Mutational analysis of a nanobody designed against an ATP synthase delta/epsilon domain

A phenylalanine on a β-strand of the target offered an aromatic surface in a site otherwise rich in polar and acidic side chains. The target was the ATP synthase F1 complex delta/epsilon subunit N-terminal domain-containing protein from candidate-phyla bacteria, and the binder was a nanobody (VHH). All structures and outcomes described here were computed predictions of the interface, and none was checked by experiment.

Target sequence: MAEQPRFKVKVFSPYQTFYKGTALSLSAQNATGPFDVLFNHGNFFTLISPGIVRVDTGYDTVEIEVTRGIMRVADNNVTLFANV

Starting nanobody: DVQLVESGGGLVQAGGSLRLSCAASGFTFSDYNTYWGRQAPGKGREWVSGINGGGTAKAYASSVKGRFTISRDNAKNTLYLQMNNLKPEDTALYYCVKADGTDIPVVLGPNEFDYWGQGTQVTVSS

In silico complex, binder last:
């Protein structure tokens, strides 16, 4: 009935912003393996391992190849500062 | 002066494949995000895909996810769109666009389209 709730996402480097907007989900990877972020995910910080970070907005899919990054998840906001 | 020239369109049966090309000139191609858009007959313009200057970030509209692949060859100043598993709904005039700046995201919103020149026609028959 209701559409899936959304959270805010910003993915950027020192040189450009790759994505800024809302998302239904984000998938990424850290030292423990792959993980997903959805609405109301618990707060955390993590280092991002090399690979593809994928943002699904419901309308678009964004794929960002990163070599490393720092991700903060809090209060339905995801911020990823990444090197590509 | 900036030029973007599309090619590779044609008539193809449903389930088929085409590869579109966009030859760029008049700017430092590798510094800018580039995009594919399309306009189906009787419909508004639709953003299809985008790619950053370095080719490390890519985005796709959900209608083409898993079927289309954007790429670029910065040595040849060329943007590509590989279109697989084509459907009649993909019938449209396809065109490429350059970002106006270097801090523009790879995703454009649905209302960020302007008319972009001649394009290349893709027609998918059932």
């Amino acid at each position: 009935m209701a559409e899936q709730p959304r959270f805010k996402v910003k993915v950027f480097s020192p040189y450009q912003t790759f994505y800024k907007g809302t998302a239904l989900s984000l998938s990424a990877q850290n030292a423990t393996g792959p993980f997903d972020v959805l609405f109301n995910h618990g707060n955390f910080f993590t280092l991002i391992s090399p690979g593809i970070v994928r943002v699904d907005t419901g309308y678009d899919t964004v794929e960002i190849e990163v070599t490393r990054g720092i991700m903060r998840v809090a209060d339905n906001n995801v911020t990823l500062f990444a090197n590509v | 002066d900036v030029q973007l020239v599309e090619s590779g369109g044609g008539l193809v049966q449903a389930g088929g494949s085409l590869r579109l090309s966009c030859a760029a000139s008049g700017f430092t191609f590798s510094d800018y995000n580039t995009y594919w858009g399309r306009q189906a007959p009787g419909k508004g313009r639709e953003w299809v895909s985008g790619i950053n200057g370095g080719g490390t970030a890519k985005a796709y509209a959900s209608s083409v996810k898993g079927r289309f692949t954007i790429s670029r060859d910065n040595a040849k100043n060329t943007l590509y769109l590989q279109m697989n598993n084509l459907k009649p709904e993909d019938t449209a005039l396809y065109y490429c666009v350059k970002a106006d700046g270097t801090d523009i995201p790879v995703v454009l919103g649905p209302n960020e389209f302007d008319y972009w020149g001649q394009g290349t026609q893709v027609t998918v028959s059932s």

Residues were numbered sequentially along each chain, without an antibody numbering scheme. In the starting model, CDR2 and the adjoining framework ran alongside a target strand, with binder Thr56, Lys58, Tyr60 and Ser62 forming backbone hydrogen bonds to target Glu65, Glu63, Thr61 and Tyr59, respectively. Binder Ala57 rested on the target phenylalanine, Phe18, and binder Asn52 hydrogen-bonded to target Gln16. Every mutation was made in the nanobody, and each design was compared with its parent sequence, the best obtained up to that point.

N33D + I104R ranked lower than the parent sequence. Binder Asn33 in CDR1 had only grazed target Gln16, and binder Ile104 in CDR3 had lacked a consistent partner. Both mutations introduced charge, but the design could not be placed reliably on the target, and the old contacts did not explain the loss.

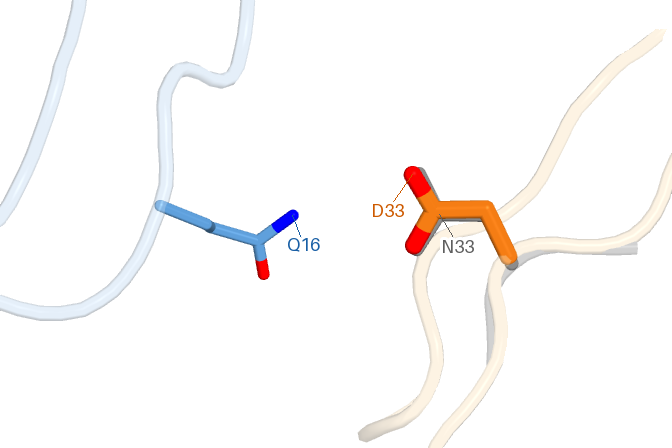
N33D near target Gln16, overlaid on the parent pose, with the old side chain gray, the new one orange and the target blue. These views use one predicted model apiece and draw its polar contacts as dashes; the description keeps to bonds found in a majority of the models.

N52L + A57G + D103N + P105V was predicted to destabilize the complex severely, leaving no well-defined binding mode. Leucine could not reproduce a side-chain hydrogen bond to target Gln16, and glycine lacked the methyl group that had met target Phe18. Either loss may have mattered, although neither was separated from the CDR3 mutations, which replaced residues with little or no target contact.

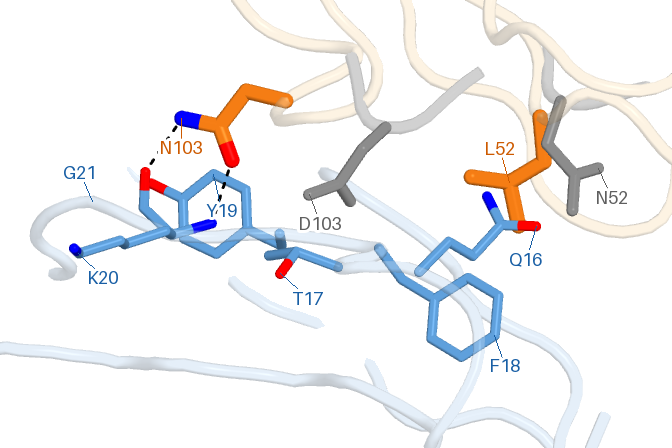
N52L and D103N beside the target segment from Gln16 to Gly21.

With T56Y + A57Y + K58M + P105I, predicted affinity fell sharply, and the nanobody's placement became uncertain. Binder residues 56 to 58 had lain against target Glu65, Phe18 and Glu63. Adjacent tyrosines may have been too bulky for a segment held so close by backbone pairing.

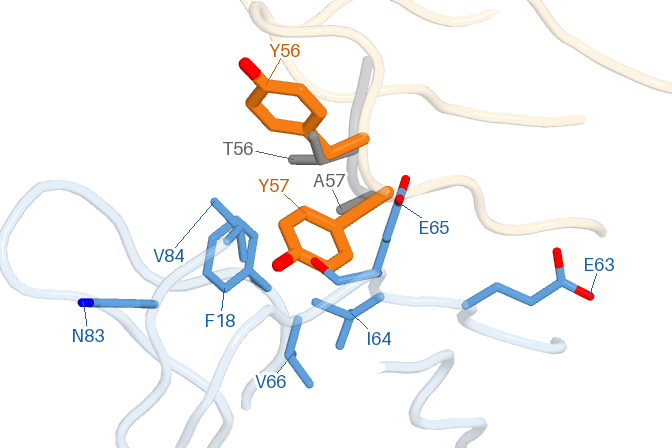
A57Y and T56Y overlaid on the parent pose, near target Phe18, Glu63, Ile64, Glu65 and Val84.

L108E + P110I ranked higher and became the parent sequence. Neither CDR3 position made lasting contact with the target before or after mutation, so the contacts gave no explanation. Replacing a proline and adding a charge may have altered the loop's preferred shape.

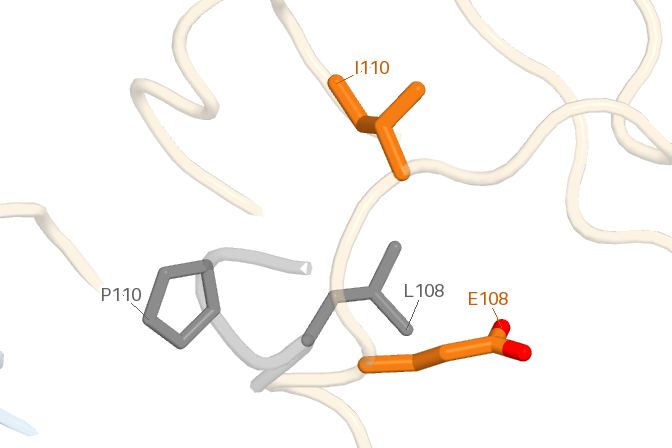
L108E and P110I, with no target residue close enough to be drawn.

I104N was predicted to be harmful and was not retained. Like the isoleucine before it, the asparagine only brushed target Gln16 and Thr17, so its amide found no hydrogen-bond partner on the target. Binder Ala57 gained contact with target Ile64, but this did not prevent the decline.

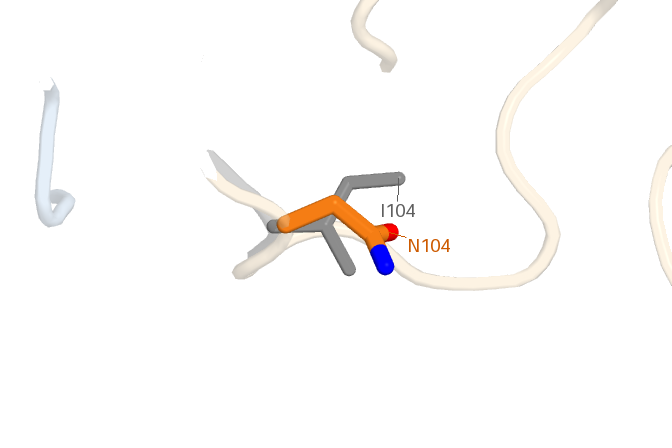
I104N, with no target residue within drawing range.

N52K ranked far lower. The short, neutral amide of binder Asn52 had hydrogen-bonded to target Gln16, whereas the lysine design yielded no trustworthy model of the complex. A longer, charged side chain probably could not adopt the same geometry.

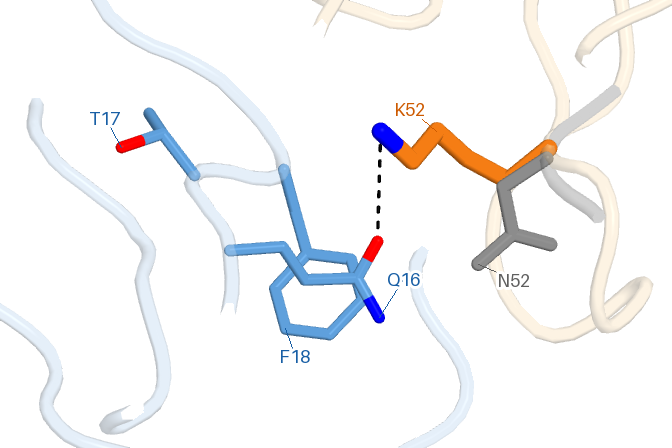
N52K beside target Gln16, Thr17 and Phe18.

N52R was expected to hurt greatly, and it too left the binding mode unresolved. Arginine donates hydrogen bonds readily, so that capacity alone seemed insufficient opposite target Gln16. The position appeared to depend on the size or neutrality of asparagine.

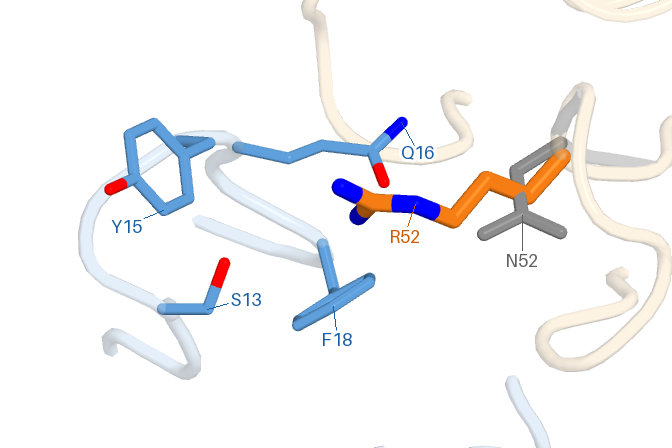
N52R overlaid on the parent pose, with target Ser13, Tyr15, Gln16 and Phe18.

N52L + T56V + A57N + V106N caused a large fall in predicted affinity, with no dependable orientation on the target. The design removed the amide facing target Gln16, changed the residue paired with target Glu65, and placed polar groups at binder positions 57 and 106, near target Phe18. This plausibly mismatched both polar and nonpolar surfaces, though no single mutation could be blamed.

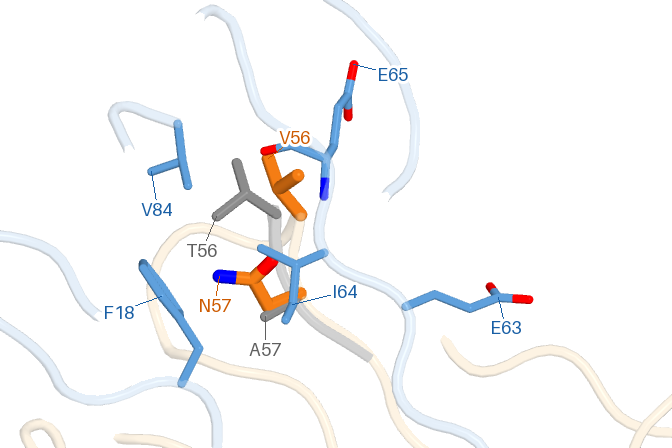
T56V and A57N overlaid on the parent pose, near target Phe18, Ile64, Glu65 and Val84.

I104T was predicted to be very harmful. Threonine kept the β-branch of isoleucine but was smaller and more polar, and the complex could no longer be modelled with confidence. The faint contacts of binder Ile104 with target Gln16 and Thr17 did not account for so large an effect.

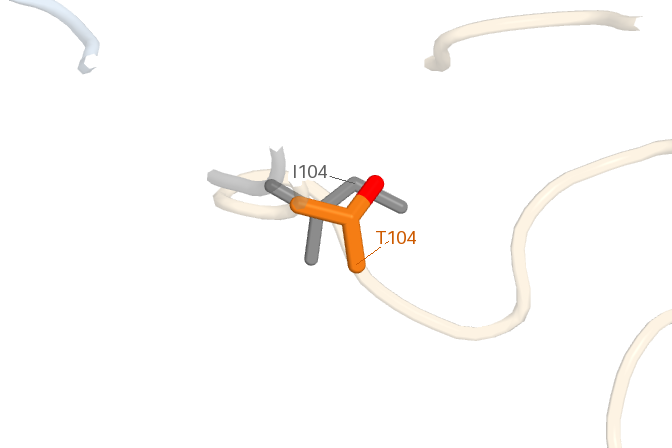
I104T, with no target residue near enough to appear.

D103T + V106L ranked lower. Binder position 103 lost its slight contact with target Tyr15, Gln16 and Thr17, while binder Leu106 skimmed only target Phe18, where valine had also reached Thr17. The larger hydrophobic side chain thus added no packing.

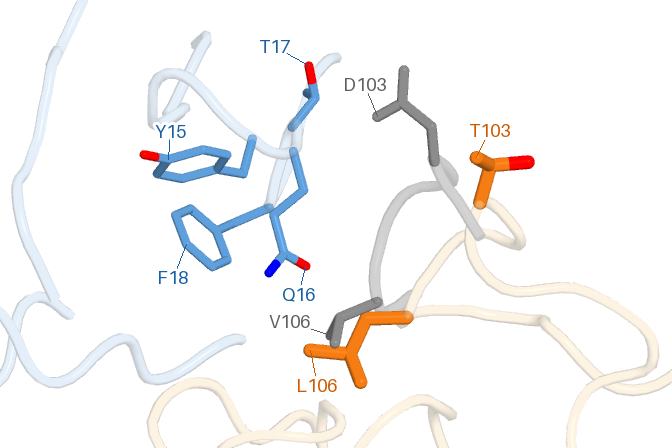
V106L and D103T with target Tyr15, Gln16, Thr17 and Phe18.

With T56A + I104N + P105V + V107P, predicted affinity rose sharply, and the design became the parent sequence. CDR3 now engaged a strand that it had previously only skirted. Binder Asn104 lay against target Tyr19 and hydrogen-bonded to the backbone of target Lys20, binder Val105 paired its backbone with that of target Phe18, and binder Asp103 settled against target Thr17. Binder Pro107 gave up the contact that valine had made with target Val62. In CDR2, Ala56 kept the backbone bond to target Glu65 and touched target Val84, while binder Asn52 and Ala57 gained contacts with target Phe18 and Ile64, respectively.

Proline has no backbone NH, so its removal from binder position 105 may have permitted strand pairing, although no design isolated that mutation. Because I104N alone had ranked lower, the asparagine's new contacts apparently depended on the accompanying changes.

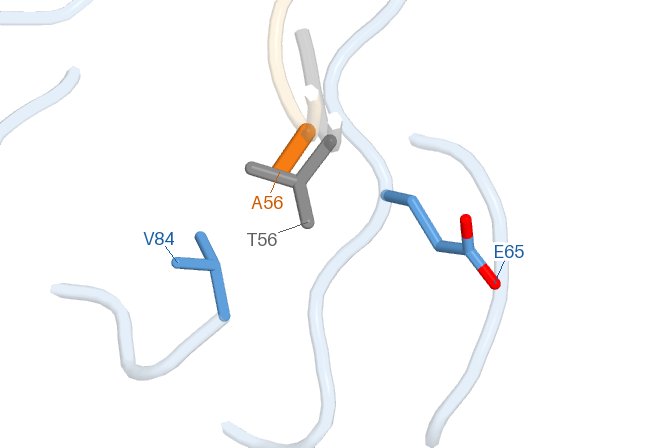
T56A beside target Glu65 and Val84.

N52G + K58R + D103Y + V105T ranked much lower and gave no credible arrangement of the complex. Glycine removed the side chain that had met target Gln16 and Phe18, and tyrosine added bulk where aspartate had touched target Thr17. The other mutations altered residues paired with target Glu63 and Phe18. Loss of binder Asn52 was a likely contributor, given the earlier single mutations there.

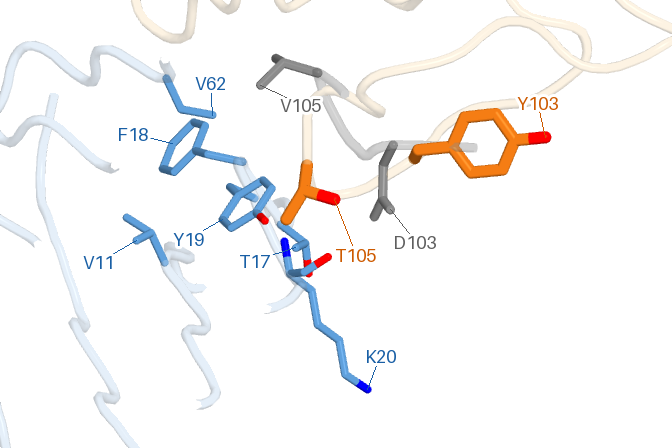
V105T and D103Y overlaid on the parent pose, near target Thr17, Phe18, Tyr19, Lys20 and Val62.

F113N was predicted to be harmless but brought no gain, and the parent sequence stayed unchanged. Neither side chain engaged the target. Contacts of binder Asn52 with target Phe18 and of binder Val106 with target Asp60 disappeared, suggesting that they contributed little.

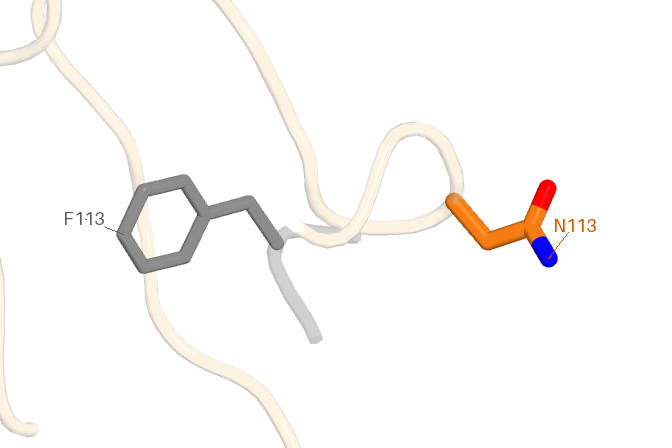
F113N, with the parent binder overlaid on the new pose and no target residue close enough to draw.

N104V was predicted to destabilize the complex strongly. The packing against target Tyr19 and the hydrogen bond to the target Lys20 backbone gave way to marginal contact with target Thr17 and Phe18. Binder Ala57, Asp103 and Val106 also lost their packing against target Ile64, Thr17 and Tyr19, respectively. In this remodelled loop, the asparagine amide probably served as an anchor that valine could not supply.

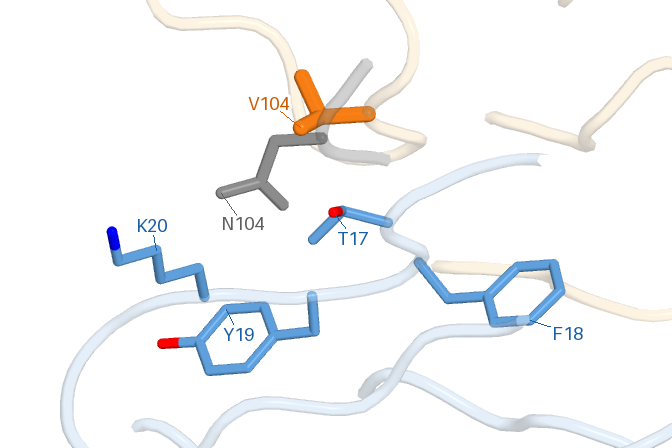
N104V with target Thr17, Phe18, Tyr19 and Lys20.

A57G lowered predicted affinity steeply. Alanine had fitted against target Phe18 and Ile64, which glycine scarcely reached, and binder Asp103 lost its packing against target Thr17. The methyl group probably filled a small hydrophobic space, and the flexibility of glycine may also have loosened the paired strand.

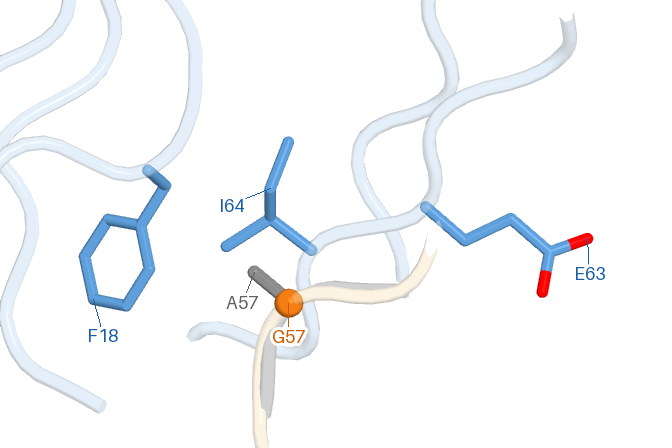
A57G near target Phe18, Glu63 and Ile64.

D100P was expected to help and was carried into the parent sequence. Binder position 100 made no stable target contact in either form, yet binder Asp103 and the backbone of binder Asn104 now hydrogen-bonded to the backbone of target Thr17. Proline may have stiffened CDR3 in a shape suited to pairing. The gain came despite lost packing of binder Asn52, Ala57 and Ala59 against target Phe18, Ile64 and Val62, respectively.

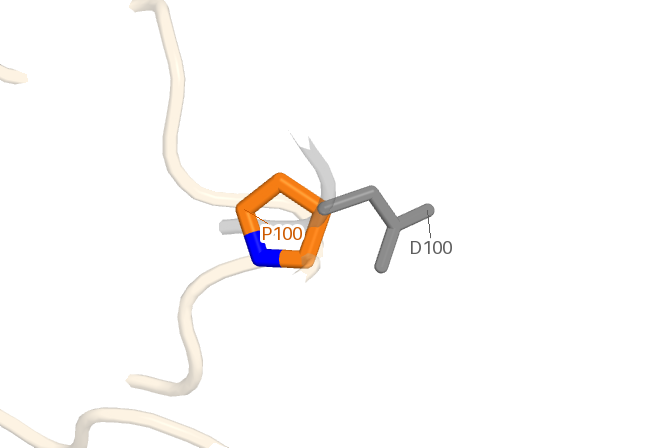
D100P, with no target residue within drawing range.

A59K + D103L ranked far below the parent sequence. Where alanine had made only light contact, binder Lys59 lay against target Asp60 and Val62 and formed a salt bridge with the aspartate, and the neighboring framework gained contacts too. However, binder Leu103 lost the hydrogen bond to target Thr17, binder Asn104 and Val105 lost their backbone pairing, and binder Val106 left target Tyr19. The weakening of CDR3 apparently outweighed the salt bridge, although the mutations were not tested separately.

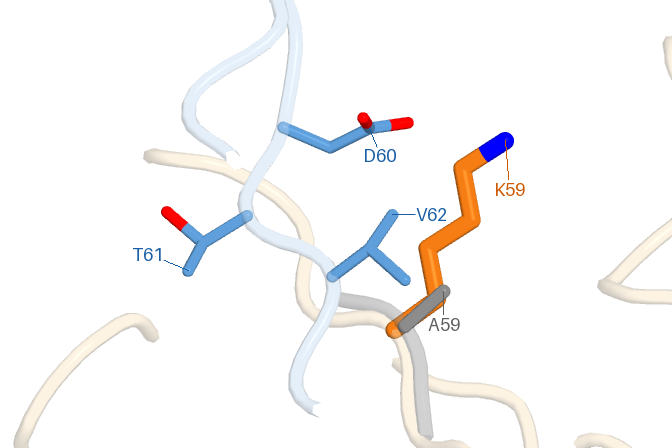
A59K beside target Asp60, Thr61 and Val62.

A56N + N104P was predicted to be highly harmful. Binder Asn56 retained alanine's contacts, reached target Phe18 and added a hydrogen bond to the target Glu65 backbone. Binder Pro104, lacking both a side-chain amide and a backbone NH, lost the bonds to target Thr17 and Lys20 and the packing against target Tyr19. By analogy with N104V, the proline was the likelier cause.

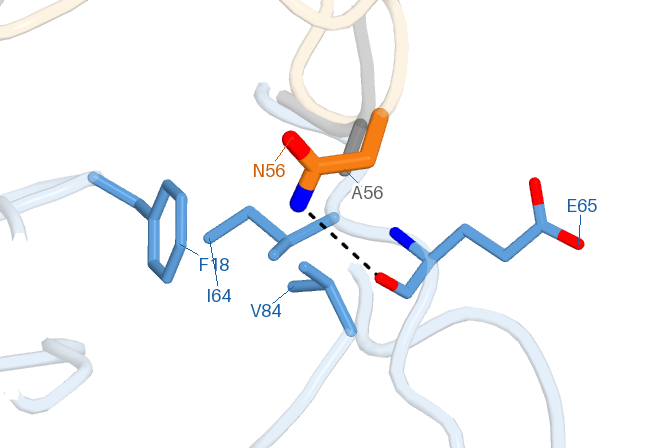
A56N with target Phe18, Ile64, Glu65 and Val84.

V106I ranked lower. Isoleucine kept the contact with target Tyr19 and extended to target Asp60 and Val62, and binder Ser62 gained a hydrogen bond to the target Tyr59 backbone. Binder Asp103, however, lost its bond to target Thr17, perhaps because the extra bulk shifted the loop.

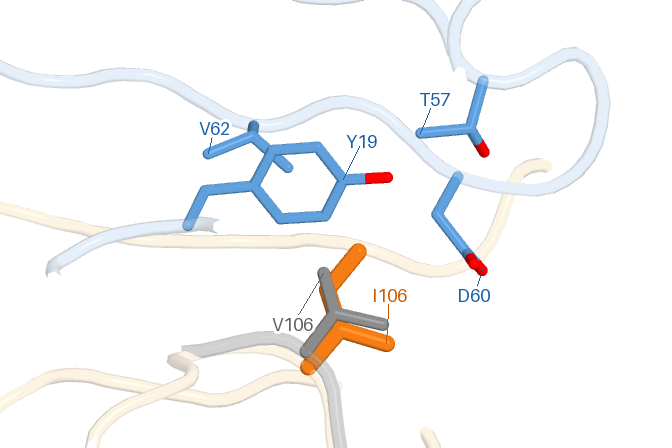
V106I among target Tyr19, Thr57, Asp60 and Val62.

The best design overall therefore carried T56A + D100P + I104N + P105V + V107P + L108E + P110I. It ranked far higher than the starting nanobody, and its interface was predicted with confidence.

Final sequence: DVQLVESGGGLVQAGGSLRLSCAASGFTFSDYNTYWGRQAPGKGREWVSGINGGGAAKAYASSVKGRFTISRDNAKNTLYLQMNNLKPEDTALYYCVKAPGTDNVVPEGINEFDYWGQGTQVTVSS

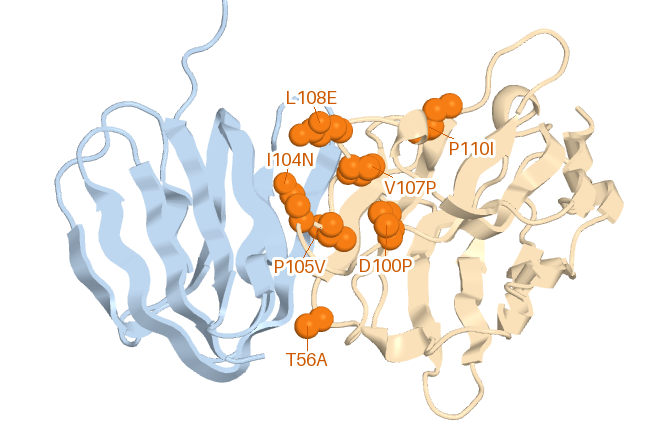
The final complex, with the target pale blue, the binder pale orange and side chains that differ from the start as orange spheres.

Against this target, the predictions favored a binder that paired its backbone with two target strands. CDR2 and the adjoining framework followed target Tyr59 to Glu65 through binder positions 56, 58, 60 and 62, supported by binder Trp47 against target Asp60 and binder Lys65 against target Thr61. In this part of the binder, the clearest side-chain preferences were a short, neutral asparagine at 52 for target Gln16 and an alanine at 57 for target Phe18.

CDR3 followed target Thr17 to Lys20, and the favored loop combined a hydrogen-bonding Asp103, an anchoring Asn104, a backbone-paired Val105 and a compact Val106 against target Tyr19, with Pro100 helping from outside the interface. The predictions argued against long, basic side chains at binder position 52, glycine at 57, valine at 104 and added bulk at 106. On the weaker evidence of combined mutations, they also disfavored larger residues at 57, proline at 104 and replacement of binder Asp103. Extra packing or a salt bridge did not improve predicted affinity when it came at the expense of the hydrogen bonds between CDR3 and the target backbone.